Side-chain changes in a minibinder against FtsE

The target was the cell division ATP-binding protein FtsE from Synergistota.

Target sequence: MEIQFSGVSKTFPPDINALENIYLNVDKGEFVYLIGETGSGKTTLMRCIFREVVPSRGHISVGGHALRKMGRFELALFRRDIGVVFQDFALLPNLTAFENVAFVLEVMGMPKKEIEGRVVDVLKTVGIWRRRALFPQQLSGGEQQRLAIARAVVNEPSLLLADEPTGNLDNHTADEIMQLLLDINAAGTTVIMATHNQYLVDSYRHRVVKLRRGRIVRDDREGGYESNVED

Starting binder sequence: SRLERLARKTIELVLEADTEGALTYAFIPLIILIVADFIGDGNLSEFIEEFIEEKREENPEGADRAQRLLDKVRELLDQ

In silico complex, binder last:
Amino acid sequence: MEIQFSGVSKTFPPDINALENIYLNVDKGEFVYLIGETGSGKTTLMRCIFREVVPSRGHISVGGHALRKMGRFELALFRRDIGVVFQDFALLPNLTAFENVAFVLEVMGMPKKEIEGRVVDVLKTVGIWRRRALFPQQLSGGEQQRLAIARAVVNEPSLLLADEPTGNLDNHTADEIMQLLLDINAAGTTVIMATHNQYLVDSYRHRVVKLRRGRIVRDDREGGYESNVED
Amino acid sequence: SRLERLARKTIELVLEADTEGALTYAFIPLIILIVADFIGDGNLSEFIEEFIEEKREENPEGADRAQRLLDKVRELLDQ
């Protein structure tokens, strides 16, 4: 899924300038790190992509469709094509691992007999099939994130938005999650990963887009976390 | 109904958790379910509001979060 920002700004009442004059193109199948300090606009930019947040100025196109012009049916179809992963996992605590993933397909109206096969396949792919009957609170942080990734990709979205997906994990577990995200990207999914994990960005070099005070200050094809150019 | 059961599970996430991830995640299924219901009778958002109000006495803060989320979904879908 390709993404285009053209002159995008976002202000929140009373005076918070969350984004200012953003120009950004992400090609289909890219892996992009989105870096910056807390409050730099990373989360606002990601929320604009899936239209939880509407820009104050400018235009966003996703998959060739202008987000601003999407009606209710188009918005529902669009949302089906985006997976999201969060630092706090956002799992349904009263559902098992299996049921958390199945929930996505149920919401989308998939026939019951197809749901089980799809859930089995994705749980095996992320390496938590043996834990399928456990509730989220019975899983390690790494297992919870593998489950959240399975939930995000079970319907095979074109875009995966990962907001600090390793923020609660040690470096060893973070490497494992990173490999899983890279496997998803290698299969053709566009991935945008918001992170402040310097170790991962330096270890797995991809395009780096840096935000500061709501502005893009850096866009390097295969940069490290730090750059030679002053921000 | 199936839509009502799925909507309850989604709202229960927001009632139980005050995190940005839970709120952002819940936004996704609510849009899908409410739009699917528009093809039918279109009563699901009213059902959700009634469910939130049933929970308000025992969890007023959670109910307020859930109502704000529902209001945001309605606003975005009404455009």

None of these binders was made or assayed, and all structures and binding effects are predictions.

Round 1 applied T19I/G21E to the starting design, in which T19 and the backbone of G21 both hydrogen-bonded to target D88. The pair was predicted to diminish binding sharply and was dropped. No reliable bound structure emerged. Isoleucine lacks threonine's hydroxyl, and glutamate would bring bulk and negative charge near D88, so either change could have been responsible.

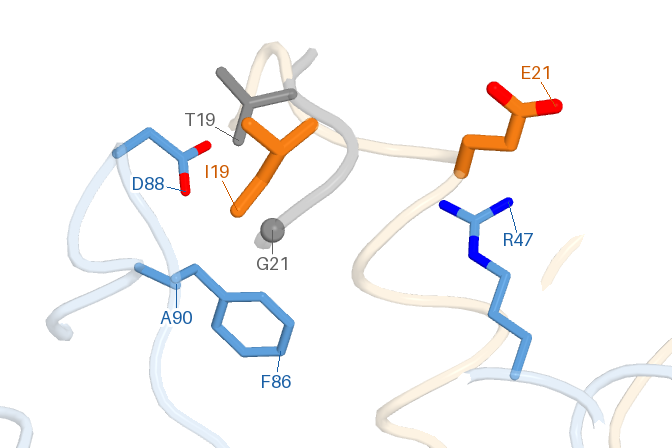
T19I/G21E overlaid on the starting pose near target R47, F86 and D88, with old side chains gray, new ones orange and target residues blue. Dashes in these pictures mark polar contacts in a single prediction; a bond that most other predictions lack is treated as absent in the text.

Round 2 tested T10I/Y25F. Binder T10, in helix 1, grazed target F103, while Y25, in helix 2, lay against target F86 and R151. Predicted binding was essentially unchanged, so the starting design remained the running best. Both new side chains met F103, and F25 kept the tyrosine's partners, suggesting that the ring's hydroxyl was dispensable.

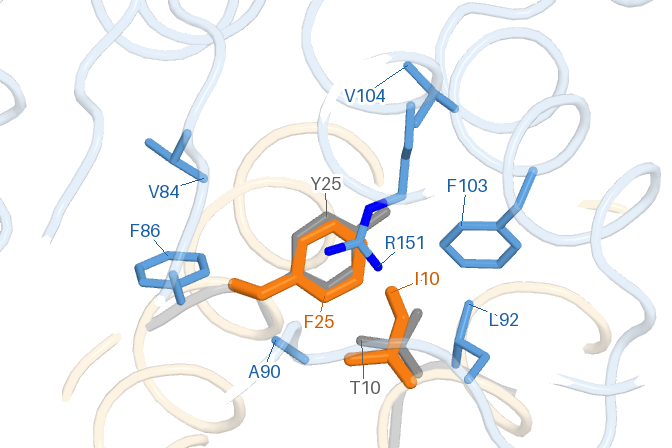
T10I/Y25F with target F86, F103 and R151.

In round 3, Y25P replaced the same ring beside target F86 and R151. The variant was expected to be a far weaker binder and was discarded. It could not be placed with confidence, probably because proline both removed the aromatic surface and disturbed helix 2.

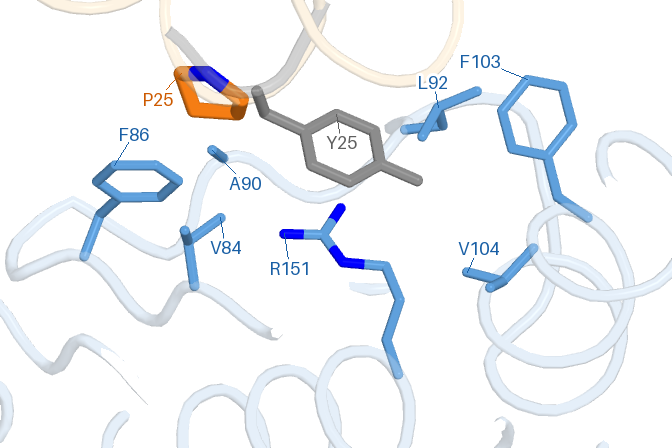
Y25P overlaid on the starting pose among target F86, L92 and R151.

Round 4 combined R2K/L6F/I32V. Binder R2 hydrogen-bonded to the backbone of target E106, L6 nestled among target F103, E106 and V107, and I32 touched target R80 and V107. The set was predicted to diminish binding greatly and was not kept. Its contacts were uncertain, but phenylalanine may have crowded its site, or the shorter lysine and valine may have fallen short of their partners.

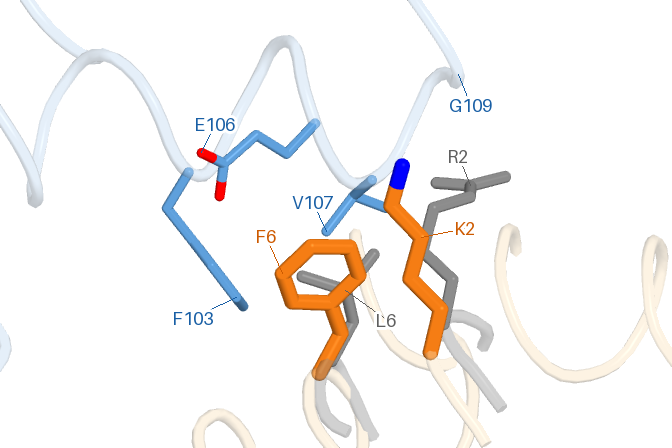
R2K and L6F near target F103, E106 and V107.

Round 5 made E20D/I31V/L33P in helix 2. Binder E20 formed a salt bridge with target R47, I31 rested on target L75 and A76, and L33 met target V107. A much weaker binder was expected, and the starting design stood. The model gave no dependable pose. A mid-helix proline was the likeliest cause, although its effect was not separated from the two shortenings.

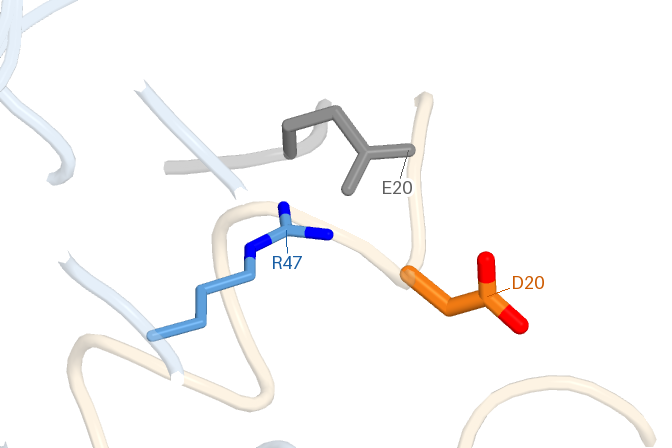
E20D overlaid on the starting pose beside target R47.

Round 6 introduced T24K/Y25E/K72Y. Binder T24 hydrogen-bonded to target R47 and touched F50 and F86, Y25 lay on target F86 and R151, and K72, in helix 4, paired with target E52. These changes were predicted to diminish binding severely and were rejected. No clear binding mode remained. Lysine near R47, loss of the ring at 25 and loss of the salt bridge were all plausible costs.

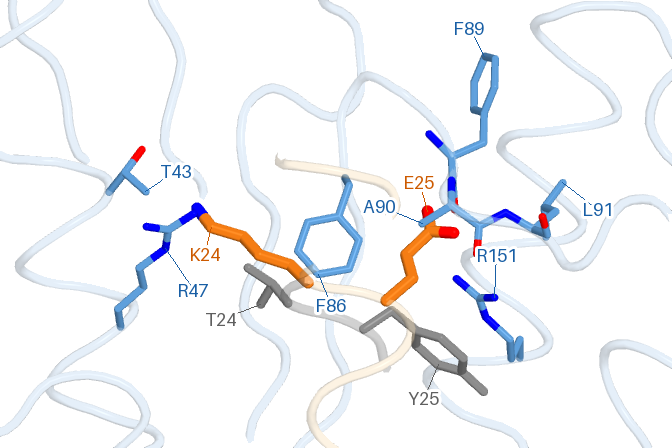
T24K and Y25E overlaid on the starting pose near target R47, F86 and R151.

In round 7, T24D/F38W altered the threonine beside target R47, F50 and F86 and the phenylalanine against target R72. This variant, expected to be a far weaker binder, was set aside. Its placement was unreliable. Burying aspartate against aromatic rings may have outweighed any attraction to R47, or tryptophan may have been too large.

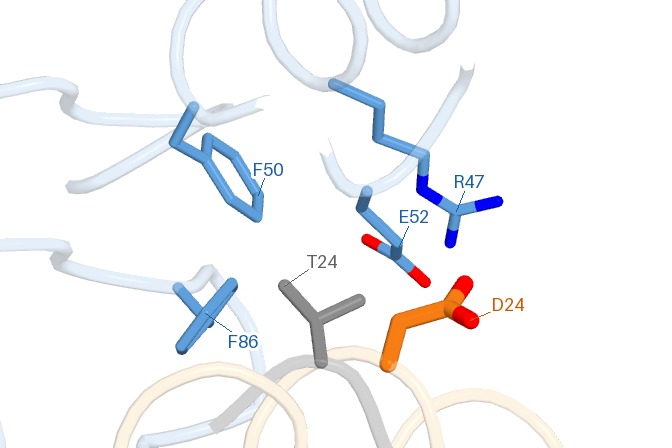
T24D overlaid on the starting pose with target R47, F50, E52 and F86.

Round 8 tried T19F/I31A/I32R. Binder T19 bonded to target D88, while the isoleucines covered target L75, A76, R80 and V107. The combination was predicted to diminish binding heavily and was dropped. No convincing complex formed in the model. Possible reasons included the lost hydroxyl, reduced nonpolar contact and repulsion between the new arginine and target R80.

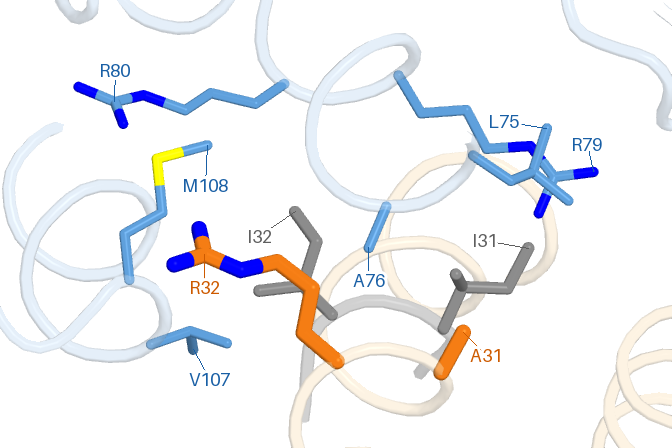
I31A and I32R near target L75, A76, R80 and V107.

Round 9 examined L13F in helix 1, where leucine only skimmed the target loop from A90 to P93. The result was expected to bind about equally well and was not adopted. The ring settled against that loop, but binder G21 lost its hydrogen bond to target D88, perhaps cancelling the gain.

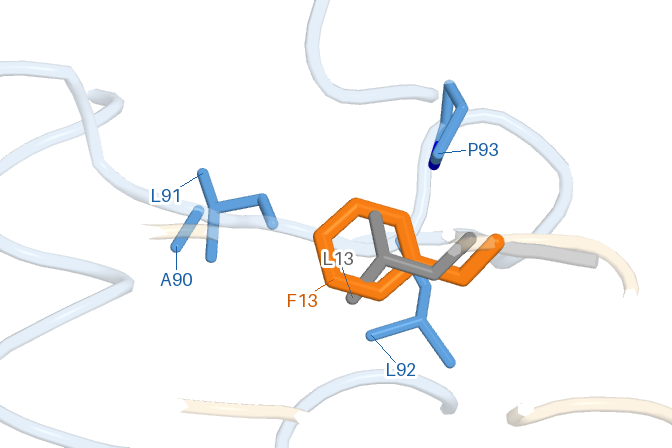
L13F beside target A90, L91, L92 and P93.

Round 10 made P29L, at a helix 2 proline lying against target F103 and V107. The change was predicted to boost binding, and this design became the running best. Leucine kept both partners, while binder F27 gained contact with target R79 and binder I28 with target F50. Restoring a backbone amide hydrogen probably gave a more regular, better seated helix.

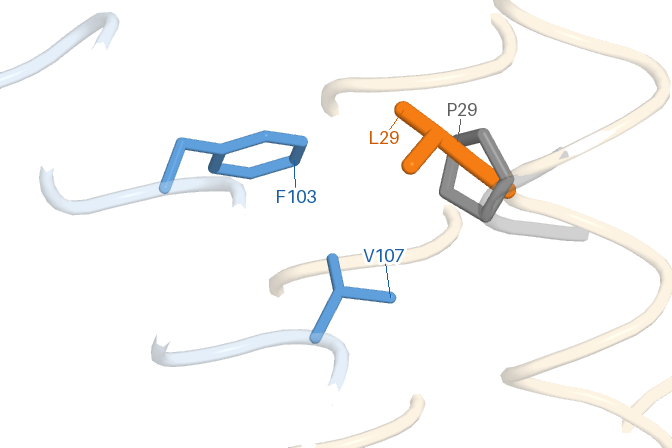
P29L with target F103 and V107.

Round 11 added F27R to that design, replacing a ring that touched target F50, E52 and R79. A far weaker binder was expected, so the change was discarded. No trustworthy pose was obtained. Although arginine could pair with E52, nearby target R47, R51 and R79 may have repelled it.

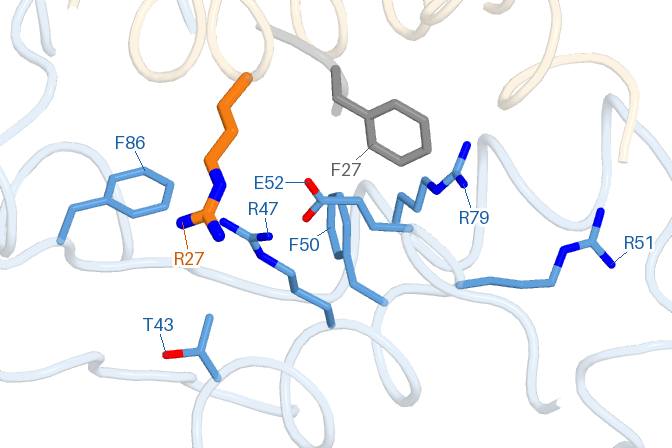
F27R among target R47, F50, R51, E52 and R79.

Round 12 tested V35F/K72N. Binder V35 sat against target R72, F73 and A76, and binder K72 formed a salt bridge with target E52. The pair was predicted to diminish binding and was not retained. F35 reached no new partners, N72 hardly met E52, and binder L77 parted from target R72. Either the added bulk or the lost charge could have contributed.

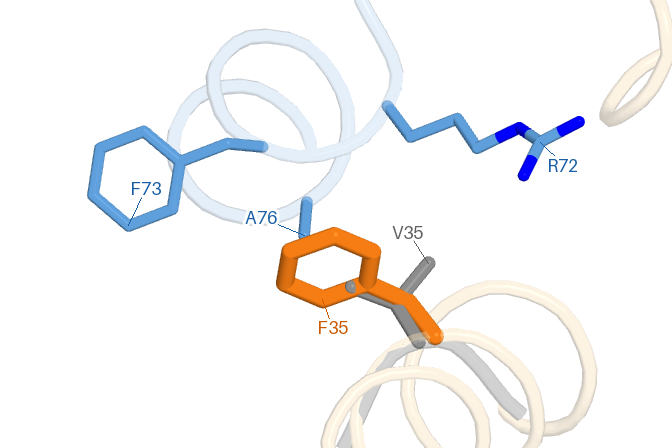
V35F with target R72, F73 and A76.

In round 13, the changes were L13A/I31E/L76V. Binder L13 brushed the target loop around L91, I31 touched target A76 and R79, and L76, in helix 4, leaned on target E52. The variant was expected to be a weaker binder, leaving the running best in place. E31 gained a salt bridge with R79, but A13 and V76 made only marginal contact, and binder I28 lost target V84. The new charge pair apparently did not repay the lost packing.

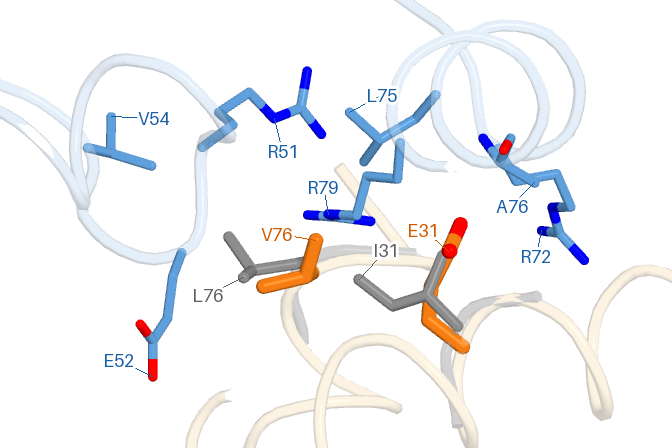
I31E and L76V near target E52, L75, A76 and R79.

Round 14 paired Y25F/F27Q, where binder Y25 contacted target F86 and R151 and binder F27 contacted target F50, E52 and R79. Together they were predicted to boost binding, and both joined P29L in the running best. F25 added target V104, and Q27 hydrogen-bonded to E52 and R79, although binder K72 lost its salt bridge. Glutamine can both donate and accept hydrogen bonds, which likely suited these oppositely charged neighbors. Round 2 hinted that Y25F mattered less, but neither change was tested alone.

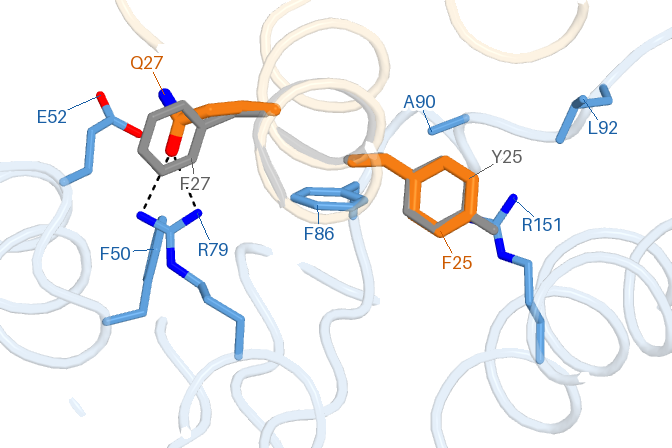
Y25F/F27Q with target E52, R79, F86 and R151.

Round 15 applied I28T/L29M/F38L. Binder I28 touched target R79 and V84, L29 met target F103 and V107, and F38 lay on target R72 and F73. A stronger binder was expected, and all three were kept. T28 hydrogen-bonded to R79, M29 retained leucine's partners, and L38 only grazed R72. Binder F25 also traded target F86 for L92 and F103. The new hydrogen bond and methionine's flexibility may have helped, though their shares were unresolved.

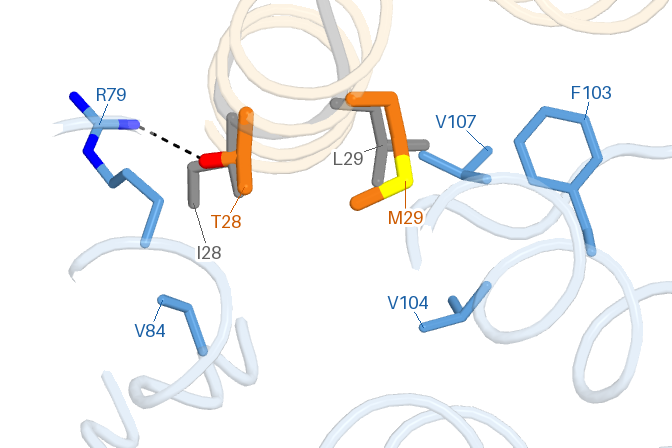
I28T and L29M near target R79, V84, F103 and V107.

The best design overall carried Y25F/F27Q/I28T/P29M/F38L and was expected to be a far stronger binder than the start.

Final binder sequence: SRLERLARKTIELVLEADTEGALTFAQTMLIILIVADLIGDGNLSEFIEEFIEEKREENPEGADRAQRLLDKVRELLDQ

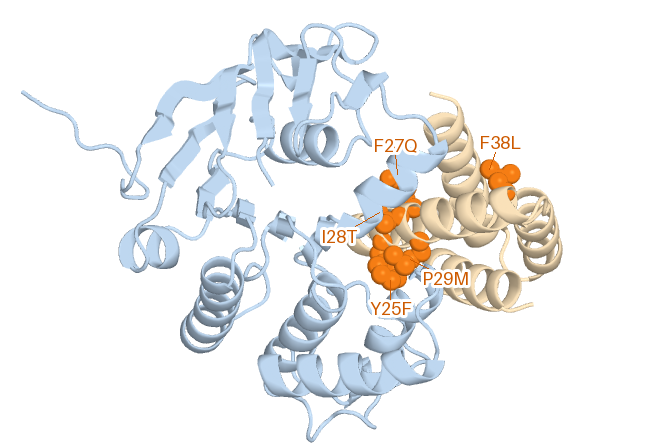
The final complex, with the target pale blue, the binder pale orange and side chains that differ from the start as orange spheres.

The predictions favored an interface carried by an uninterrupted helix 2. They preferred an aromatic ring at binder position 25 and nonpolar side chains at 29, 32 and 33, which joined binder L6 over the target patch around F103 and V107. Binder I31 and V35 covered the target helix around A76. Neutral hydrogen-bonding residues at 27 and 28 suited target E52 and R79. Binder T19, G21 and A22 held target D88, and binder E20 paired with target R47.

The predictions disfavored proline at binder positions 25 and 29 and arginine at 27. Less certainly, because the changes came in combinations, they also argued against proline at 33, charge at 21, 24, 25, 31 or 32, and extra bulk at 6, 19, 35 or 38. Added contact alone, as at position 13, was not enough to boost predicted binding.